# Substitutions in a minibinder against a bacterial SufBD core domain protein

The target was a bacterial SUF system FeS cluster assembly SufBD core domain-containing protein.

Target sequence: MNKIIKKYNRPGKWEVVVPFEKIGEERSWVGIIDGRQVGEYDLRVVAEHRVKQTKGRITVKAVVGKGATVKIFGRIVIAKEAQESDSFLQLRVLMLDKTAKAIATPELMIAANNVQASHGASIGQIDSVQLLYLMSRGLSKNKAIDIVIDGFLMIQ

Starting binder: SSEEEEKQAVKEQLEEKLENLIDTLNALIRHYEEIAEKHGSEEDEQELKNLAGARVDIEAAIAKTKELIEMLKNGASVEEVAAKAKQ

All structures, and all gains, losses and neutral effects described here, were computational estimates rather than measurements.

## Trial 1: Asp23→Leu and Ala27→Lys

In the binder's first helix, Asp23 formed a salt bridge with target Arg92 and rested against Gly151, while Ala27 lay against target Ile147 and Asp150. Engineered into the starting binder, the two substitutions greatly loosened predicted binding. The variant could not be placed reliably on the target. Losing the charge pair while introducing a long, positive side chain nearby may have been responsible.

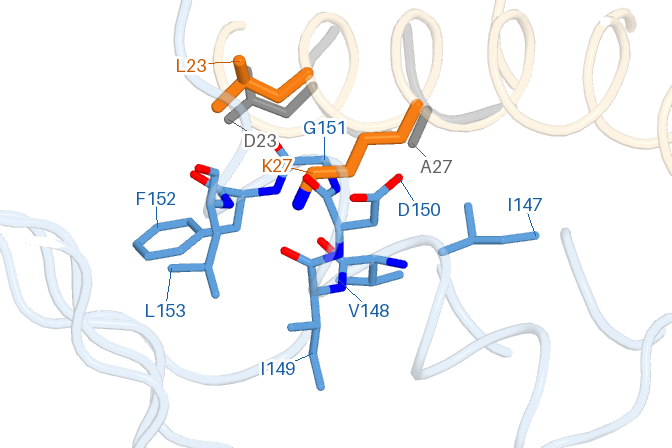
Asp23→Leu and Ala27→Lys overlaid on the earlier pose near target Ile147 through Leu153, with old side chains gray, new ones orange and target residues blue. In every panel, a dashed line is a polar contact in that particular model; the discussion ignores those that don't recur across predictions.

## Trial 2: Asn26→Tyr and Leu51→Tyr

Binder Asn26, in the first helix, touched target Met154, and Leu51, in the second, touched target Leu139. Predicted affinity for this variant went down. Neither tyrosine kept a consistent contact, and both salt bridges to target Arg92 disappeared, along with binder His31's hydrogen bond to target Lys143. The rings probably fitted poorly against these loop residues and shifted the binder.

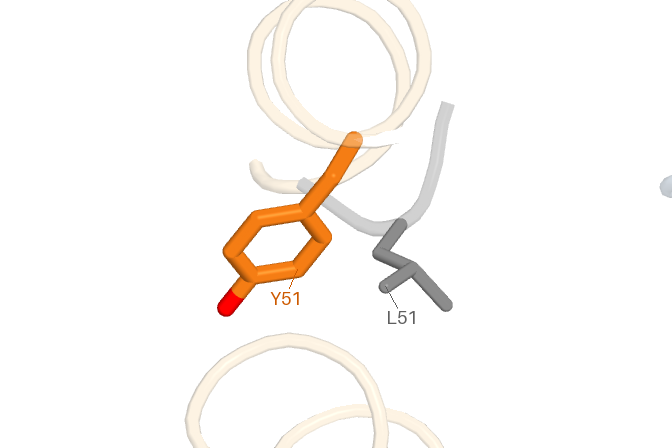
Leu51→Tyr, with the old binder overlaid on the new pose and no target residue near enough to draw.

## Trial 3: Ala27→Val and Asp57→Asn

Binder Ala27 sat against target Ile147 and Asp150, and Asp57, in the second helix, formed a salt bridge with target Arg137. The substitutions severely compromised predicted affinity.

Val27 kept alanine's contacts, and Asn57 hydrogen-bonded to target Ser136, Arg137 and the Tyr133 backbone. However, the neutral amide could not form a salt bridge, and binder Asp23 and His31 also lost interactions. The new hydrogen bonds apparently did not compensate, though valine may have shared the blame.

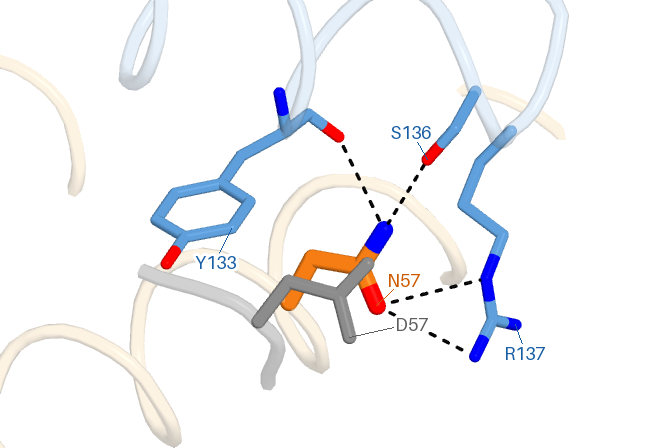
Asp57→Asn beside target Tyr133, Ser136 and Arg137.

## Trial 4: Ala54→Leu and Asp57→Trp

Binder Ala54 nestled against target Leu134 and Arg137, one helical turn from Asp57 and its salt bridge to that arginine. This pair was predicted to make the binder bind much worse. No dependable binding arrangement emerged. Two larger side chains plausibly crowded the target helix, and tryptophan also removed the negative charge facing Arg137.

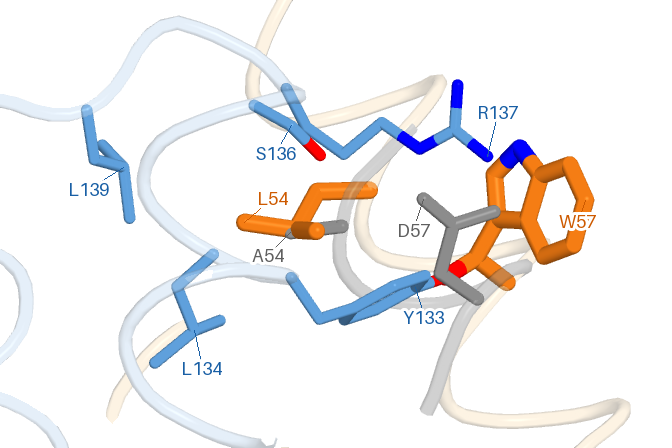
Ala54→Leu and Asp57→Trp near target Tyr133, Leu134, Ser136, Arg137 and Leu139.

## Trial 5: Glu16→Phe and Ala27→Gln

Binder Glu16, in the first helix, only grazed target Ser122, while Ala27 contacted target Ile147 and Asp150. Introduced together, the substitutions improved predicted affinity, and this variant became the parent sequence.

Phe16 lay across target strand residues Leu94, Ser122, Ile123 and Gly124, and Gln27 added Gly151 to alanine's contacts. Binder Glu47 gained a salt bridge to target Lys143, while binder His31 lost its hold on Ile147 and Asp150. Covering a largely unused surface with an aromatic ring was a likely benefit, but the substitutions were not tested separately.

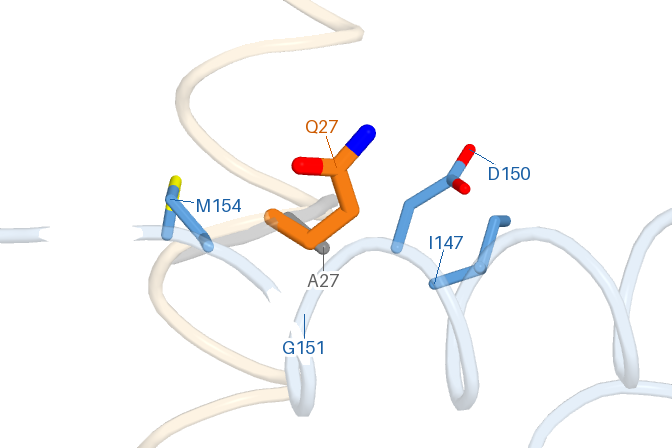
Ala27→Gln among target Ile147, Asp150, Gly151 and Met154.

## Trial 6: His31→Leu and Asn50→Arg

In the parent sequence, His31 hydrogen-bonded to target Lys143, and Asn50, in the second helix, lay along target Arg137, Gly138 and Leu139. When both substitutions were modeled, the complex was stabilized. The variant became the new parent sequence, retaining Phe16 and Gln27.

Leu31 made a hydrophobic contact with target Ile147, and Arg50 touched the same residues as asparagine had. Binder Glu47's salt bridge was lost. The nonpolar contact may have outweighed the lost polar ones, although arginine's longer chain could also have helped.

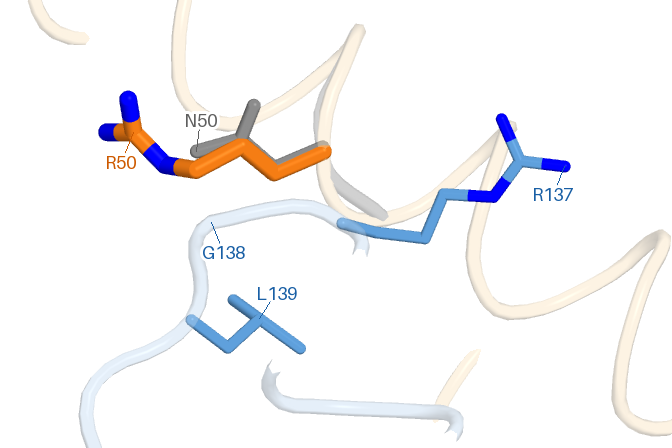
Asn50→Arg alongside target Arg137, Gly138 and Leu139.

## Trial 7: Glu19→Ala and Ala54→Gly

Binder Glu19, in the first helix, formed a salt bridge with target Arg92, and Ala54 contacted target Leu134 and Arg137. Engineered into the parent sequence, the substitutions roughly preserved predicted binding and were not carried forward.

Both smaller residues only brushed their former partners, while binder Thr24 and Ile58 gained contact with target Gln130. The Glu19 bridge seemed dispensable, perhaps because binder Asp23 still paired with Arg92.

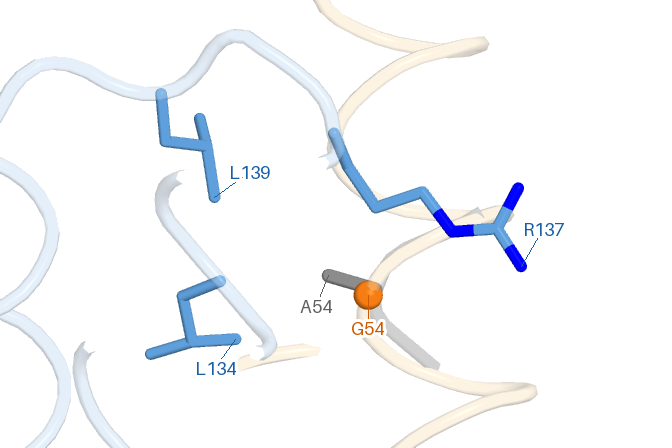
Ala54→Gly near target Leu134, Arg137 and Leu139.

## Trial 8: Leu28→Val and Leu51→Ile

Binder Leu28, in the first helix, reached target Leu134 and Ile147, and Leu51 met target Leu139. Predicted affinity for the variant fell, so the parent sequence stayed.

Both replacements made only marginal contact with those residues. Valine is shorter than leucine, and both valine and isoleucine branch next to the backbone, so they probably filled this hydrophobic patch less well.

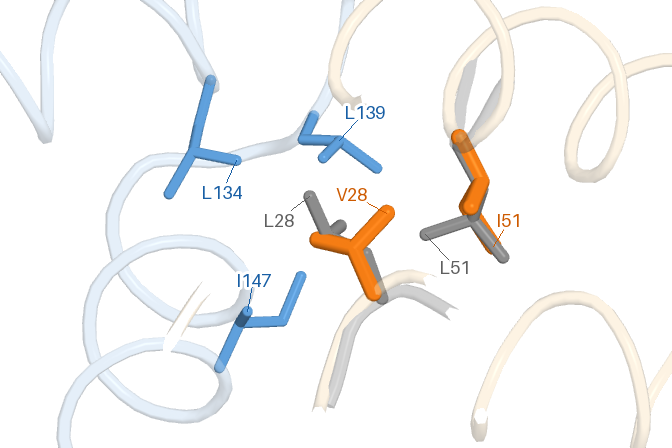
Leu28→Val and Leu51→Ile facing target Leu134, Leu139 and Ile147.

## Trial 9: Leu31→Phe and Asp57→Tyr

Binder Leu31 rested on target Ile147, while Asp57 touched target Tyr133 and paired with Arg137. The substitutions cut predicted affinity sharply.

Phe31 contacted Lys143 instead of Ile147. Tyr57 lay against Tyr133, Ser136 and Arg137 without a salt bridge, and binder Gly53 lost its backbone hydrogen bond to Arg137. As in trials 3 and 4, a large drop accompanied removal of the acid at position 57, though again alongside another substitution.

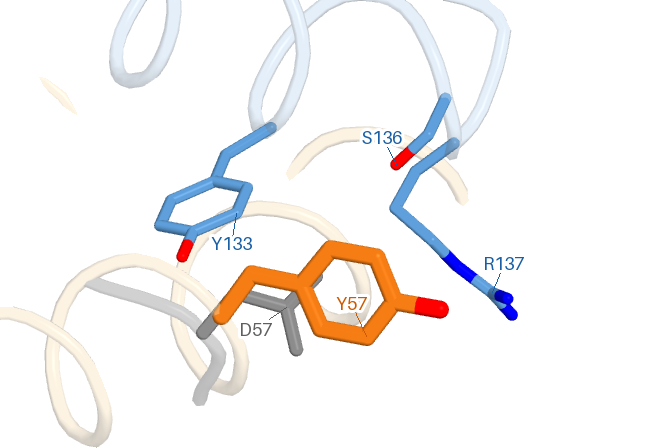
Asp57→Tyr beside target Tyr133, Ser136 and Arg137.

## Trial 10: Glu19→His and Leu28→Ala

Binder Glu19 paired with target Arg92, and Leu28 spanned target Leu134 and Ile147. These substitutions were predicted to make the binder bind worse.

His19 hardly reached Arg92, Ala28 kept only a faint contact with Ile147, and binder Ile58 came away from target Tyr133 and Leu134. Since losing the Glu19 bridge had been tolerated in trial 7, shortening Leu28 was the likelier cause.

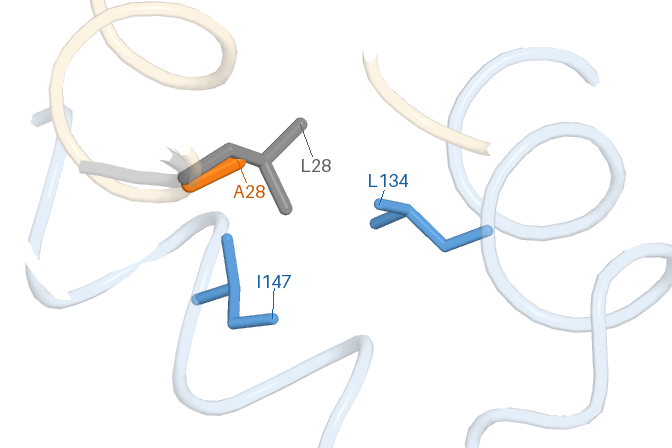
Leu28→Ala opposite target Leu134 and Ile147.

## Trial 11: Lys17→Pro and Arg50→Lys

Binder Lys17, in the first helix, skimmed target Asp127, while Arg50 ran along target Arg137, Gly138 and Leu139. Introduced into the parent sequence, the substitutions left predicted affinity badly compromised.

The modeling yielded no trustworthy complex. Proline cannot donate a backbone hydrogen bond and may have distorted the helix right beside binder Phe16. Lysine kept arginine's charge, but its own effect remained unknown.

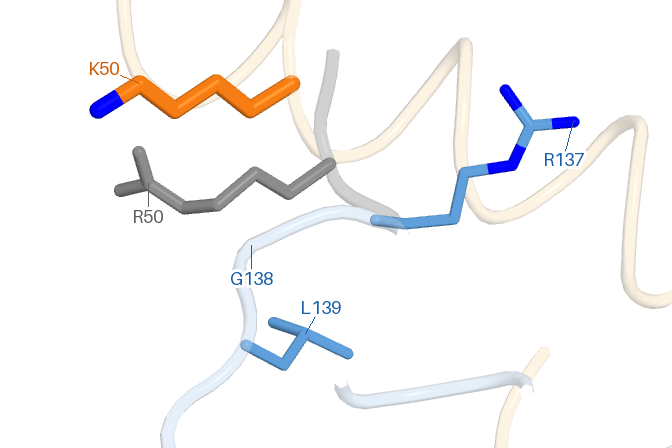
Arg50→Lys overlaid on the earlier pose near target Arg137, Gly138 and Leu139.

## Trial 12: Lys17→Met and Leu31→Phe

Binder Lys17 had only a glancing contact with target Asp127, and Leu31 sat against target Ile147. When this pair was modeled, the complex was strongly destabilized.

Met17 remained peripheral, and Phe31 again traded Ile147 for Lys143. Two large drops with Phe31 suggested that its ring fitted poorly where leucine had sat, so Tyr57 may not have been the only problem in trial 9. An effect of losing Lys17's charge could not be excluded.

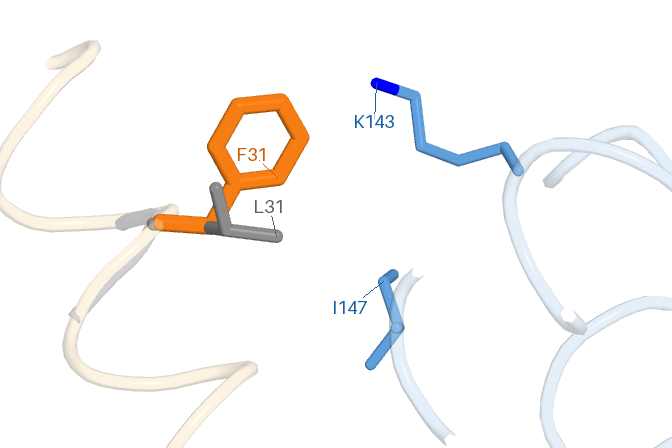
Leu31→Phe near target Lys143 and Ile147.

## Trial 13: Asp57→Glu and Ala61→Gly

Binder Asp57 formed its salt bridge with target Arg137, and both it and Ala61, a turn further along, touched target Tyr133. Engineered into the parent sequence, the substitutions left predicted binding about the same and were not kept.

Glu57 retained the salt bridge and the Tyr133 contact. Gly61 had no lasting partner, and binder Ala54 lost contact with Arg137. Charge appeared to matter more than exact length at position 57, and Ala61's methyl group seemed to add little.

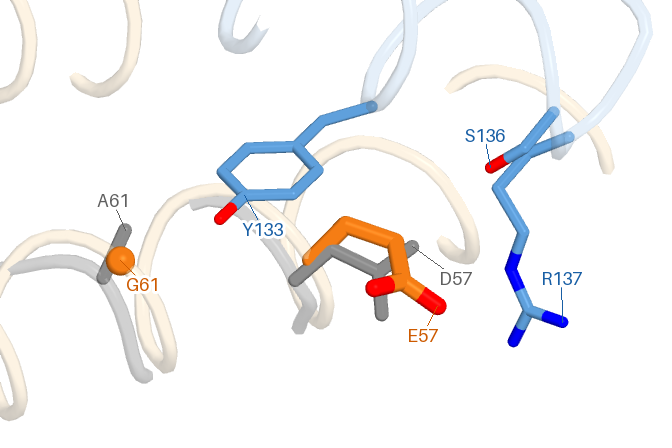
Asp57→Glu and Ala61→Gly beside target Tyr133, Ser136 and Arg137.

## Trial 14: Phe16→Met and Glu47→Gln

Binder Phe16 covered target Leu94 and Ser122 through Gly124, whereas Glu47, in the second helix, lay at the fringe of target Leu139 and Lys143. Predicted affinity for the variant dropped steeply.

Its position on the target was too uncertain to assign contacts. Flexible methionine was probably a poor stand-in for the flat ring, although neutralizing Glu47 near Lys143 may also have contributed.

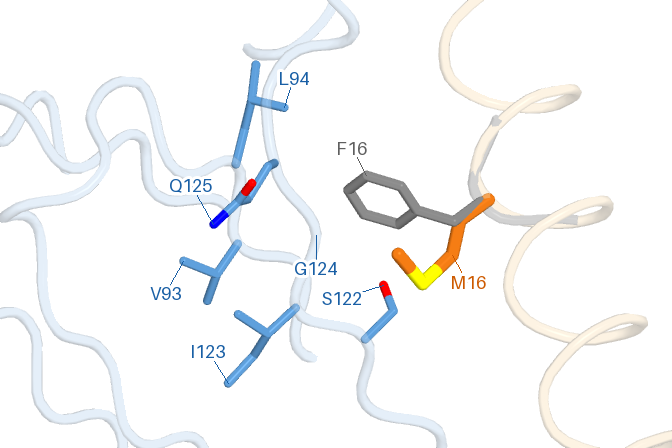
Phe16→Met overlaid on the earlier pose near target Val93, Leu94 and Ser122 through Gln125.

## Trial 15: Leu21→Tyr and Asp23→Glu

Binder Leu21, in the first helix, touched target Gln130, while Asp23 paired with target Arg92 and lay against Gly151 and Phe152. The substitutions largely spared predicted affinity, and the parent sequence was retained.

Glu23 reproduced aspartate's interactions. Tyr21 kept the Gln130 contact and added a hydrogen bond to target Asp127, and binder Thr24 also settled against Gln130. The contacts did not explain why these additions brought no clear gain.

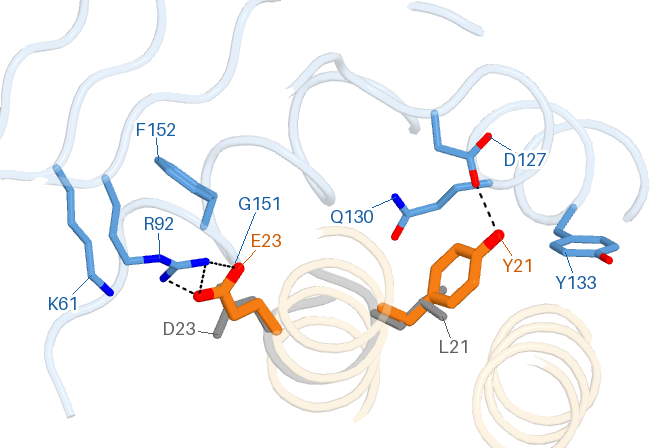
Leu21→Tyr and Asp23→Glu with target Lys61, Arg92, Asp127, Gln130, Tyr133, Gly151 and Phe152.

## Trial 16: Asp23→Glu and Arg30→Val

Binder Asp23 bridged to target Arg92, and Arg30, further along the first helix, leaned on target Met154. This pair was predicted to make little difference to binding and was not adopted.

Glu23 again kept the salt bridge. Val30 scarcely reached Met154, but binder Gln27 picked up that contact, which may have offset the loss.

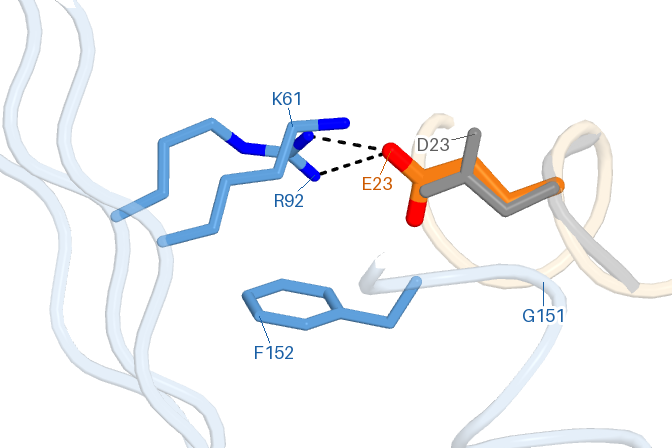
Asp23→Glu near target Lys61, Arg92, Gly151 and Phe152.

## The best design and what the target favored

The best design came from trial 6 and carried Glu16→Phe, Ala27→Gln, His31→Leu and Asn50→Arg. It was predicted to bind far better than the starting binder, with a confidently modeled interface.

Final binder: SSEEEEKQAVKEQLEFKLENLIDTLNQLIRLYEEIAEKHGSEEDEQELKRLAGARVDIEAAIAKTKELIEMLKNGASVEEVAAKAKQ

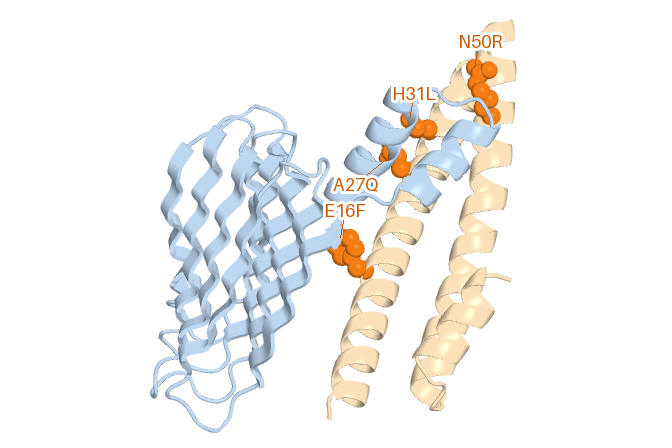
The final complex, with the target pale blue, the binder pale orange and side chains differing from the start shown as orange spheres.

Because substitutions came in pairs, preferences at single positions remained inferences. The predictions favored an aromatic ring at binder position 16 over the target strands, and leucines at 28, 31 and 51 against target Leu134, Ile147 and Leu139. They also favored an acid, either Asp or Glu, at binder positions 23 and 57, facing target Arg92 and Arg137 respectively. Binder Gln27 and Arg50 belonged to improving pairs, and position 54 tolerated Ala or Gly. Positions 19, 21, 30 and 61 appeared more forgiving.

The predictions argued against neutralizing either key acid, shortening binder Leu28, or replacing Leu51 with Ile or Tyr. They likewise disfavored phenylalanine at 31, extra bulk at 54 and proline within the first helix.